# Redesigning an antibody Fv against a nuclear transport factor 2 family protein

The target is a nuclear transport factor 2 family protein from Sphingobacteriaceae: MKLNLLRFVFLSCLSMLTLTAQAQKIDKEFRSFYKGLQRNIETDRVEAITNIVHFPLQTIYWVDELNNLSEEEKRDGLLESEDFDRYRSVIFNEDVKRIIPRRQVEQVQQIDIESSGDYYKKLAELIDPGSTLLELYCQYGEYDTVGDNYFAFVFGKVNGEYRILAYYTDTRVKE

The starting Fv, numbered sequentially along each chain: VH: DVQLQESGPSLVKPSQTLSLTCSVTGDSKSAAYLSWIRKFPGNRLEYMGYVTPGGAVNYNPSLKSRISITRDTSKNQYYLDLNSVTTEDTATYYCANFLSPYWGQGTLVTVSA VL: DIVLTQSPATLSVTPGNSVSLSCRASQSDPEYLHWYQQKSHESPRLLIKFATILASGIPSRFSGSGSGTDFTLSINSVETEDFGMYFCQQDQVPPSTFGGGTKLEIK

Computed backbone of the complex, before any changes:
Amino acid sequence: MKLNLLRFVFLSCLSMLTLTAQAQKIDKEFRSFYKGLQRNIETDRVEAITNIVHFPLQTIYWVDELNNLSEEEKRDGLLESEDFDRYRSVIFNEDVKRIIPRRQVEQVQQIDIESSGDYYKKLAELIDPGSTLLELYCQYGEYDTVGDNYFAFVFGKVNGEYRILAYYTDTRVKE
Amino acid sequence: DVQLQESGPSLVKPSQTLSLTCSVTGDSKSAAYLSWIRKFPGNRLEYMGYVTPGGAVNYNPSLKSRISITRDTSKNQYYLDLNSVTTEDTATYYCANFLSPYWGQGTLVTVSA
Amino acid sequence: DIVLTQSPATLSVTPGNSVSLSCRASQSDPEYLHWYQQKSHESPRLLIKFATILASGIPSRFSGSGSGTDFTLSINSVETEDFGMYFCQQDQVPPSTFGGGTKLEIK
């Protein structure tokens, strides 16, 4: 009993250390960035949010449609810094403000760029070598909702700092 | 409403690749995650992986070396490939929108010599 | 991985009585827990999403409650069509996982 208990405790401790290492695949710098983002969204800190956006911000409605979009549509999907104030409330709307402050960082996914489509491969051109893209995809429900209420934010490290690189949902940001 | 239907072979030999198709009709372009889930004999469910509307994939780590999920948006089809199958991969395979009632009817795949 | 432990494994009930099915998570999972029903030869059907929200088309005799690590599916006045398997699912921490199920059967 005591020897088996000691072996069990040792194996449990080793398993916890292994799980902790795997659970921290998202680095501590991103975790700090994400907590800051959550606070700034919850308290509607406009300048703090604007300062972490990479411009042009990618807002293309449906990422797989890039092959079917005209060059004008692709340009309309990019928000420059001078346009951001006009469209900020469309992106950081009431659902985003309600959901992101409660969304645990473990729901953020690292993007496997090699197996992803052209949208993520193009976004990956912006980020620091040796880093990857991270996506927060939020499906959210109302009483009668069936898969059409969602938004996503894509993040990446640009010149050593995490930034918001893209936002998408099922509708265009610009009309 | 969204309709999902799995198709593919019902019998696959060990060491081969299991390949399935999920055909989606209805309001497919607004669908959430599209997931592949399997149910083993004995009623154990395993989440295999998903693809986001953006085309990003996420795989269960237990399958990562063997699984591929892809899509063809022009056909509204999603594909599951599971390489190097064994008899332990015998299961009913489902595609589903992760947070909605829209699961496919399921397809039983038997892995046998 | 988050382990979901469902109990009891089998629950026998006379139609008209009420039951509660338990799902216990190995880590706190405050809101991304879902409940499914699967009858013989059918696909799973979503009953409850986000622990407490009734899915579209599901009768009001079904309800979900709980938080942290302990979640409950309740069925008030069980009907004959309610017999089958019930699964919980978490999608808070990847990979998403399912419980082992509870079989609801006629007593």
């Amino acid at each position: 009993m005591k020897l088996n208990l000691l072996r069990f405790v040792f194996l449990s401790c080793l398993s916890m250390l292994t799980l902790t290492a795997q659970a921290q695949k998202i680095d501590k710098e991103f975790r700090s960035f994400y907590k800051g983002l959550q606070r700034n969204i919850e308290t509607d800190r406009v300048e703090a949010i604007t300062n972490i956006v990479h411009f042009p911000l990618q807002t293309i409605y449906w990422v797989d449609e890039l092959n079917n979009l005209s060059e004008e549509e692709k340009r309309d999907g990019l928000l420059e810094s001078e346009d951001f104030d006009r469209y900020r409330s469309v992106i950081f709307n009431e659902d985003v403000k309600r959901i992101i402050p409660r969304r645990q960082v473990e729901q953020v996914q690292q993007i496997d760029i090699e197996s992803s489509g052209d949208y993520y491969k193009k976004l990956a051109e912006l980020i620091d070598p040796g880093s990857t893209l991270l996506e927060l995809y939020c499906q959210y429900g109302e009483y009668d909702t069936v898969g059409d209420n969602y938004f996503a934010f894509v993040f990446g490290k640009v010149n050593g700092e995490y930034r918001i690189l893209a936002y998408y949902t099922d509708t265009r940001v610009k009309e | 409403d969204v309709q999902l239907q799995e198709s593919g072979p019902s019998l696959v030999k060990p060491s081969q690749t299991l390949s399935l198709t999920c055909s989606v009709t209805g309001d497919s372009k607004s669908a959430a995650y599209l997931s592949w889930i399997r149910k083993f004999p004995g009623n154990r469910l395993e989440y295999m992986g998903y693809v986001t509307p953006g085309g990003a994939v996420n795989y269960n780590p237990s399958l990562k070396s063997r699984i591929s999920i892809t899509r063809d948006t022009s056909k509204n089809q999603y594909y599951l490939d599971l390489n190097s199958v064994t008899t332990e991969d015998t299961a009913t395979y489902y595609c589903a929108n992760f947070l909605s009632p829209y699961w496919g009817q399921g397809t039983l795949v038997t892995v046998s010599a | 991985d988050i382990v979901l432990t469902q109990s009891p494994a089998t629950l026998s009930v006379t139609p008209g009585n009420s039951v509660s099915l338990s799902c216990r998570a190995s880590q706190s999972d405050p809101e991304y827990l879902h409940w499914y029903q699967q009858k013989s030869h059918e696909s799973p059907r979503l009953l409850i999403k986000f622990a407490t929200i009734l899915a579209s088309g599901i009768p009001s005799r079904f309800s979900g409650s709980g938080s942290g690590t302990d979640f409950t599916l309740s069925i008030n006045s069980v009907e004959t069509e309610d017999f089958g398997m019930y699964f919980c699912q978490q999608d808070q921490v990847p990979p998403s996982t399912f419980g082992g199920g509870t079989k609801l059967e006629i007593k």

All structures and binding effects described here are computed predictions, not laboratory measurements.

## Heavy Leu99 to Val, light Phe50 to Leu

In the starting design, our first reference, heavy Leu99 rests against target Gln139, and light Phe50 against target Tyr140 and Gly141. Shrinking both is predicted to weaken binding. The variant has no reliable placement, so lost surface contact is only a guess at the cause.

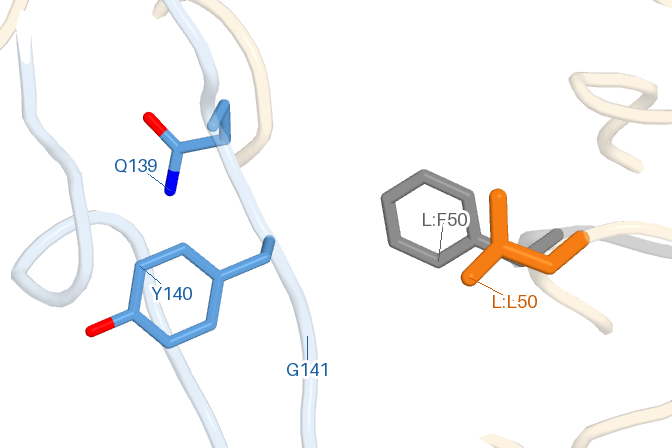
Light Phe50 to Leu, overlaid on the earlier pose near target Gln139, Tyr140 and Gly141, with the old side chain gray, the new orange and the target blue. The close-ups each come from a single predicted structure, whose polar contacts are dashed; the description keeps to bonds found in a majority of the models.

## Heavy Tyr50 to Glu, light Leu54 to Val

Heavy Tyr50 lies against target Gln109 and hydrogen-bonds to it; light Leu54 has no stable contact. The pair is predicted to diminish binding. Docking is again uncertain, though I suspect the missing tyrosine ring.

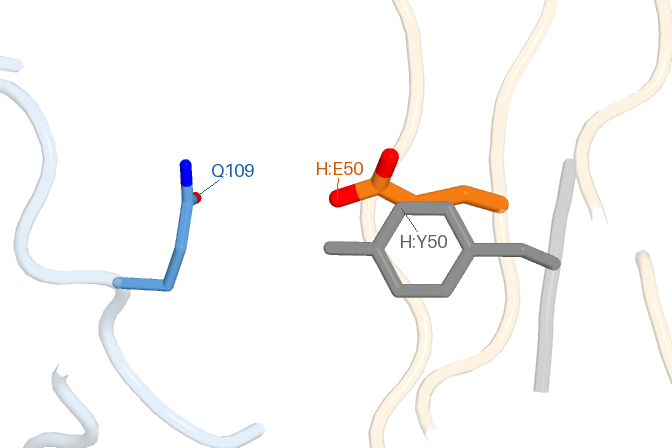
Heavy Tyr50 to Glu beside target Gln109.

## Heavy Gly54 to Pro, light Lys49 to Ile

Heavy Gly54 grazes target Val63, Tyr120 and Tyr168, while light Lys49 makes no lasting contact. These changes are predicted to strengthen binding, and both enter the reference. In a shifted pose, heavy Pro54 nestles among target Tyr61, Tyr119, Tyr120 and Tyr168; light Ile49 only brushes target Gly141. Proline's rigid, nonpolar ring plausibly suits this aromatic patch, although it is not tested alone.

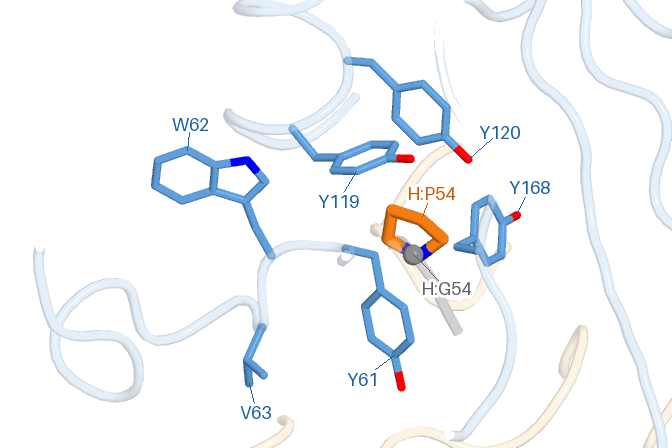
Heavy Gly54 to Pro among target Tyr61, Tyr119, Tyr120 and Tyr168.

## Heavy Ser100 to Tyr, light Tyr32 to Trp

Heavy Ser100 skims target Val146, and light Tyr32 leans on target Arg103 and Gln107. Enlarging both is predicted to weaken binding. Heavy Tyr100 finds no steady partner, light Trp32 retains only target Gln107, and light Gln92 loses its hydrogen bond to target Gln104. The extra bulk may push the Fv out of register.

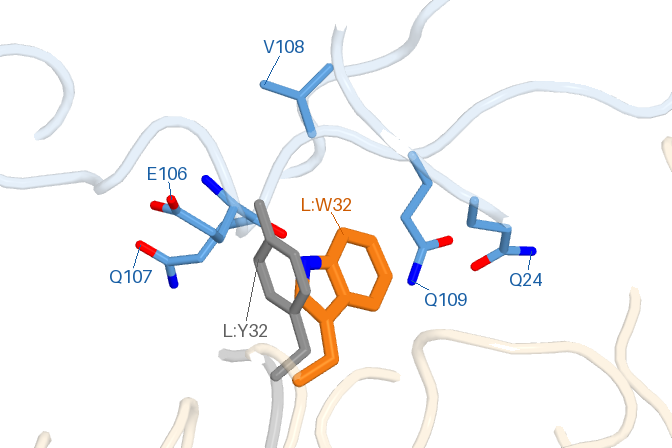
Light Tyr32 to Trp near target Glu106, Gln107 and Gln109, with the old binder overlaid on the new pose.

## Heavy Pro101 to Thr, light Asp29 to Ser

Heavy Pro101 sits against target Val146; light Asp29 just reaches target Gln104. Predicted binding is essentially unchanged, and the reference stays. Heavy Thr101 keeps the valine contact and light Ser29 touches nothing consistently, suggesting some tolerance at both positions.

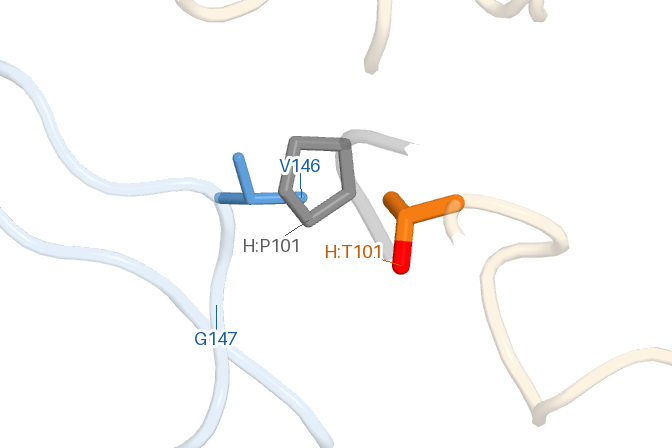
Heavy Pro101 to Thr beside target Val146 and Gly147.

## Heavy Pro54 to Val, heavy Ala56 to Gly

Heavy Pro54 occupies the tyrosine patch, and heavy Ala56 contacts target Ile111 and Tyr120. This variant is predicted to diminish binding sharply. Heavy Val54 still reaches most of the patch, but heavy Gly56 only grazes target Ser116 and Tyr120, and heavy Tyr50 loses its bond to target Gln109. Giving up both a ring and a methyl probably loosens CDR-H2.

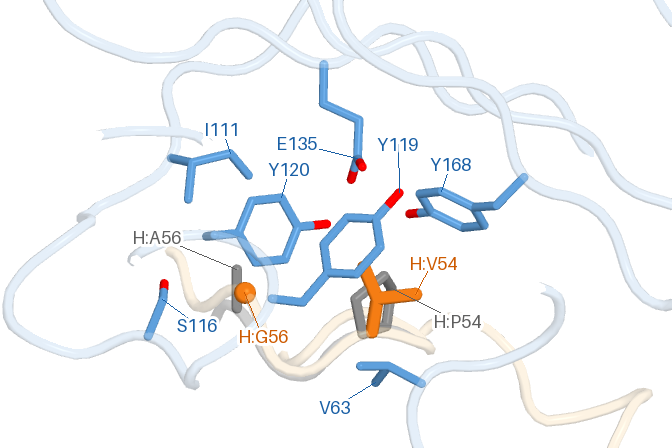
Heavy Pro54 to Val and Ala56 to Gly near target Ile111, Tyr119, Tyr120 and Tyr168.

## Heavy Tyr33 to Ile, Pro53 to Phe and Val57 to Tyr; light Gln92 to Tyr

Heavy Tyr33 hydrogen-bonds to target Gln109 and Glu135 and lies on Tyr137. Heavy Pro53 contacts target Tyr61, Tyr137, Tyr150 and Tyr168, heavy Val57 brushes target Ser115, and light Gln92 bonds to target Gln104. Replacing all four is predicted to weaken binding greatly. No dependable pose emerges; lost hydrogen bonds and crowding at heavy 53 are both possible causes.

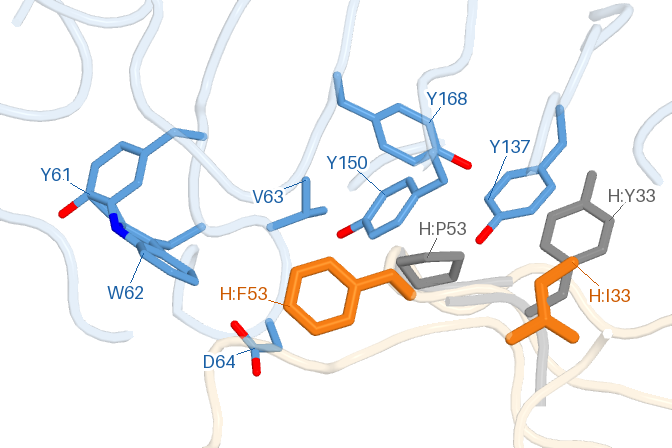
Heavy Pro53 to Phe and Tyr33 to Ile near target Tyr61, Tyr137, Tyr150 and Tyr168.

## Heavy Ala32 to Gly, heavy Phe98 to Asn

Heavy Ala32 touches target Tyr150, and heavy Phe98 makes a backbone hydrogen bond with target Gln139. The pair is predicted to boost binding and is carried forward. The pose shifts, with heavy Asn98 preserving that bond and heavy Gly32 only skimming target Tyr137 and Tyr150. These contacts do not explain the gain.

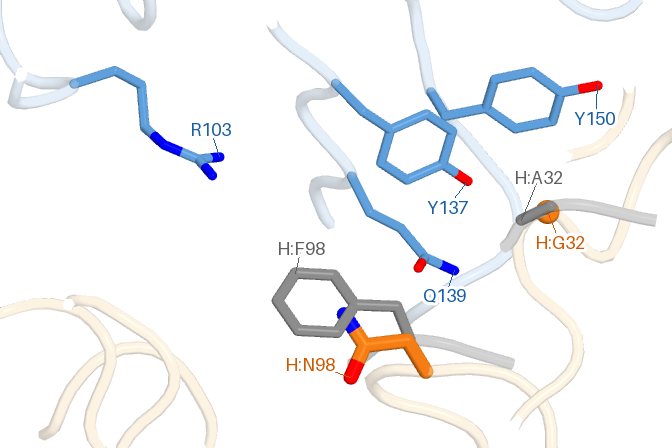
Heavy Phe98 to Asn and Ala32 to Gly near target Tyr137, Gln139 and Tyr150.

## Heavy Tyr33 to Phe, Gly55 to Asp and Ala56 to Gly; light Gln92 to Phe

Heavy Tyr33 now holds target Tyr137 through packing and a backbone hydrogen bond. Heavy Gly55 skirts target Ser115 to Gly117 and Tyr120, heavy Ala56 meets target Ile111 and Tyr120, and light Gln92 bonds to target Gln104. Together the changes are predicted to diminish binding. Heavy Asp55 gains a main-chain bond to target Gly117, but both new phenylalanines lack their predecessors' hydrogen bonds and heavy Gly56 makes little contact. Those losses probably outweigh the gain.

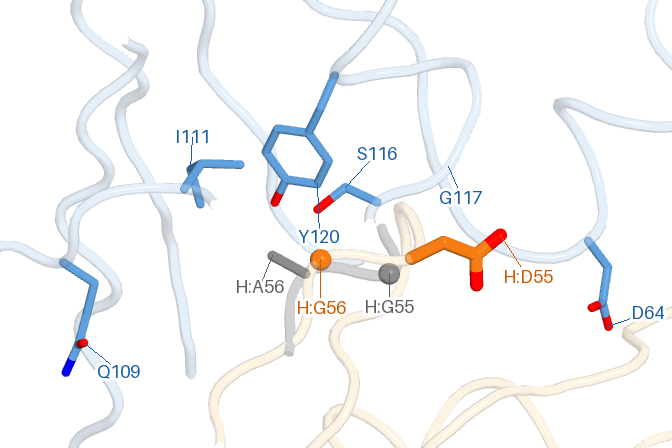
Heavy Gly55 to Asp and Ala56 to Gly near target Ile111, Gly117 and Tyr120.

## Heavy Tyr33 to Arg

Here only heavy Tyr33, the partner of target Tyr137, is replaced. Arginine is predicted to strengthen binding and joins the reference. It keeps both the packing and the backbone bond, while the pose adjusts so that heavy Pro54 reaches target Trp62 and heavy Asn97 bonds to target Gln139. Its positive charge may suit the aromatic ring and nearby target Glu135, though no salt bridge appears.

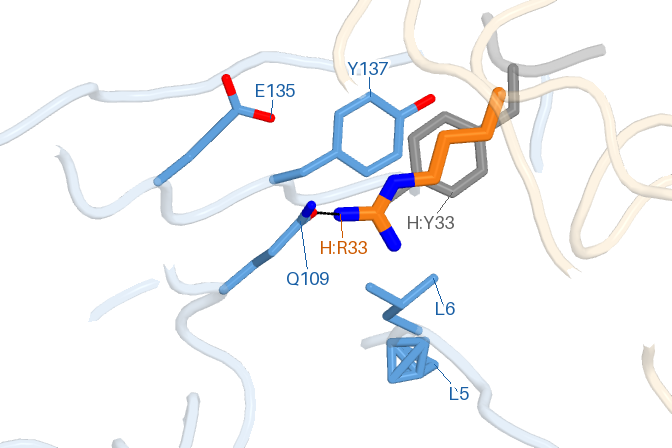
Heavy Tyr33 to Arg near target Gln109, Glu135 and Tyr137.

## Heavy Thr52 to Asn, Leu99 to Asp and Ser100 to Leu; light Pro94 to Phe

Heavy Thr52 hydrogen-bonds to target Tyr120. The others make glancing contacts: heavy Leu99 with target Gln139, Val146 and Gly147, heavy Ser100 with target Val146 and Asp148, and light Pro94 with target Glu106. The set is predicted to boost binding, so all four are kept.

Heavy Asn52 bonds to target Glu135 and lies against Tyr137, heavy Asp99 makes a backbone bond with target Gln139, and heavy Leu100 covers target Val146. Light Phe94 merely brushes target Gln109. The shifted pose also brings a salt bridge between heavy Lys29 and target Asp170. Better matching of polar and nonpolar partners seems likely, but no single change can claim it.

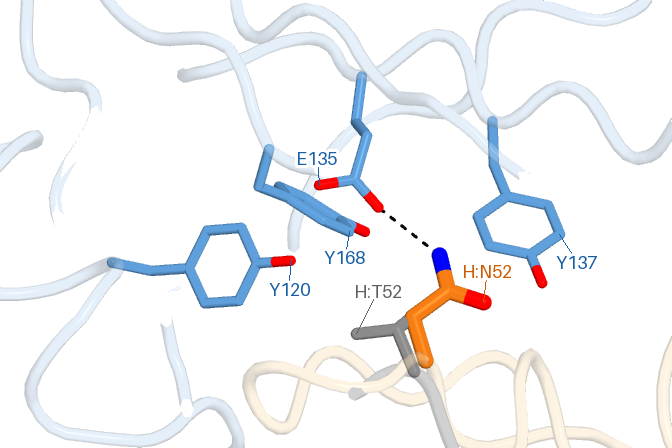
Heavy Thr52 to Asn among target Tyr120, Glu135, Tyr137 and Tyr168.

## Heavy Ala56 to Val, heavy Asp99 to Val

Heavy Ala56 rests on target Tyr120, and heavy Asp99 has its backbone bond with target Gln139. Two valines are predicted to weaken binding. Heavy Val56 adds target Ile111, but heavy Val99 loses the bond, and the heavy Lys29 salt bridge disappears. Extra nonpolar contact apparently cannot repay the polar losses.

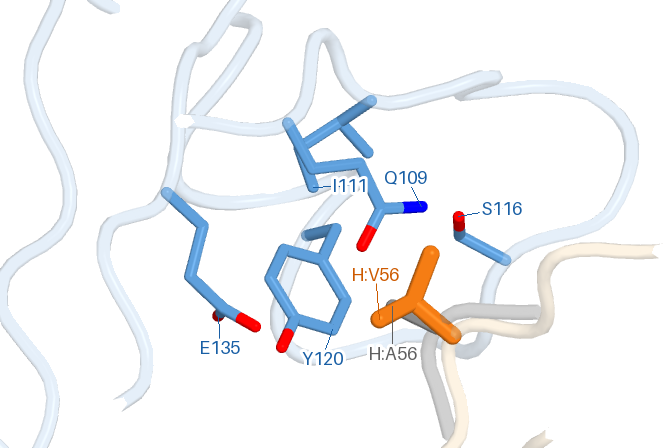
Heavy Ala56 to Val near target Ile111 and Tyr120.

## Heavy Arg33 to Met, Gly55 to Asp and Asn98 to Gly; light Ile49 to Lys

Heavy Arg33 and Asn98 both hydrogen-bond to target Tyr137, with the asparagine also against target Gln139. Heavy Gly55 skirts the target's Gly117 loop, and light Ile49 now contacts target Val146. This combination is predicted to diminish binding. Heavy Met33 still holds target Tyr137 and heavy Asp55 again bonds to target Gly117, but heavy Gly98 and light Lys49 contribute little. Stripping contacts from target Tyr137 and Val146 may be the cost.

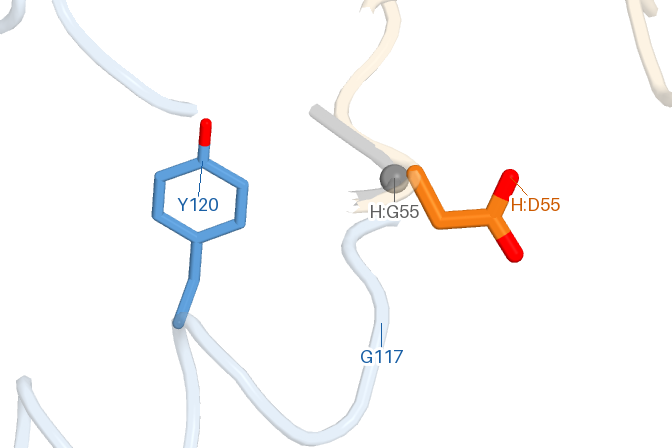
Heavy Gly55 to Asp beside target Gly117 and Tyr120.

## Heavy Arg33 to Tyr, Val57 to Ile and Asn98 to Leu; light Asp91 to Glu

Heavy Arg33 and Asn98 engage target Tyr137, heavy Val57 grazes target Ser115 and Ser116, and light Asp91 makes a backbone bond with target Gln107. The variant is predicted to weaken binding severely. Its placement is too uncertain to interpret, although undoing the favored arginine may contribute.

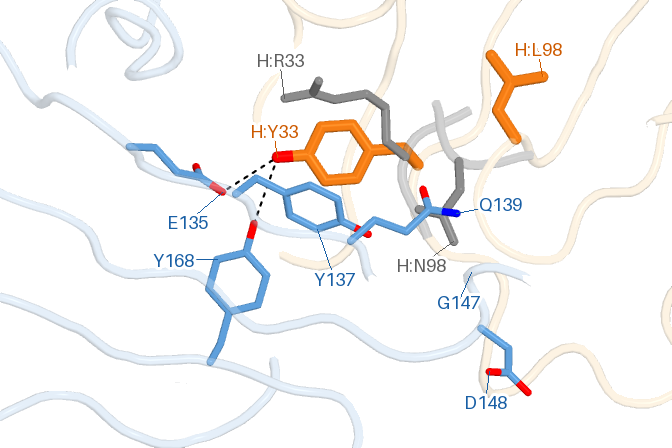
Heavy Arg33 to Tyr and Asn98 to Leu near target Glu135, Tyr137 and Gln139.

## Heavy Asn52 to Ile, heavy Leu100 to Arg

Heavy Asn52 bonds to target Glu135 beside Tyr137, and heavy Leu100 covers target Val146. Changing both is predicted to diminish binding markedly. Heavy Ile52 keeps the tyrosine contact but cannot donate a side-chain hydrogen bond, while heavy Arg100 leaves the valine and only skims target Gln139 and Asp148. The heavy Lys29 salt bridge also goes. Each site seems to receive the opposite of the polarity it prefers.

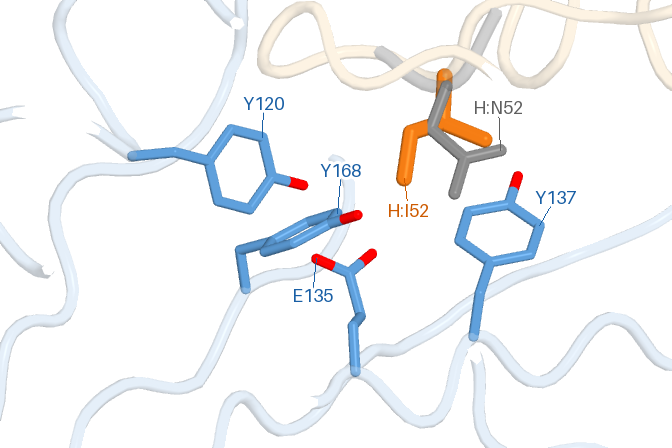
Heavy Asn52 to Ile among target Tyr120, Glu135, Tyr137 and Tyr168.

## What the target asks of a binder

The best design carries heavy Gly32, Arg33, Asn52, Pro54, Asn98, Asp99 and Leu100, with light Ile49 and Phe94. It has a confidently modelled interface and is predicted to bind far more strongly than the start: VH: DVQLQESGPSLVKPSQTLSLTCSVTGDSKSAGRLSWIRKFPGNRLEYMGYVNPPGAVNYNPSLKSRISITRDTSKNQYYLDLNSVTTEDTATYYCANNDLPYWGQGTLVTVSA VL: DIVLTQSPATLSVTPGNSVSLSCRASQSDPEYLHWYQQKSHESPRLLIIFATILASGIPSRFSGSGSGTDFTLSINSVETEDFGMYFCQQDQVFPSTFGGGTKLEIK

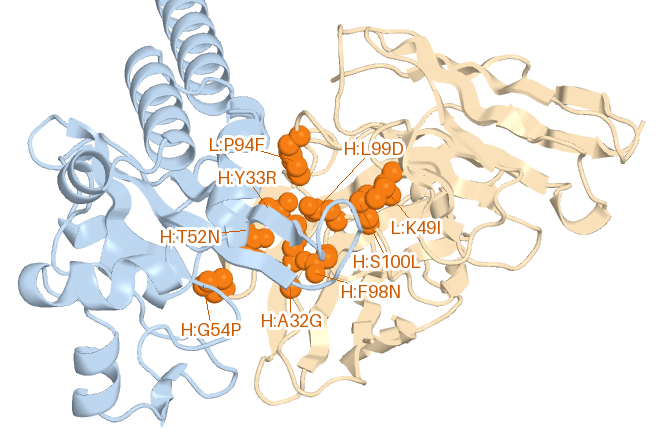
The final complex, with the target pale blue, the binder pale orange and changed side chains as orange spheres.

The predictions favor compact, rigid prolines at heavy 53 and 54 against target Trp62, Tyr119, Tyr120, Tyr137, Tyr150 and Tyr168, with alanine at heavy 56. Along the target strand bearing Glu135, Tyr137 and Gln139, they favor polar partners: heavy Arg33, Asn52, Asn98 and Asp99. Only the arginine is supported by an isolated change.

Target Val146 suits aliphatic neighbors such as heavy Leu100 and light Ile49. Around the rim, heavy Lys29 pairs with target Asp170, and light Glu31, Tyr32, Asp91 and Gln92 hydrogen-bond to target Arg103, Gln104 and Gln107.

The modelled variants argue against glycine at heavy 56, tyrosine or arginine at heavy 100, and trading hydrogen-bonding residues for nonpolar ones, though each warning comes from changes made in combination.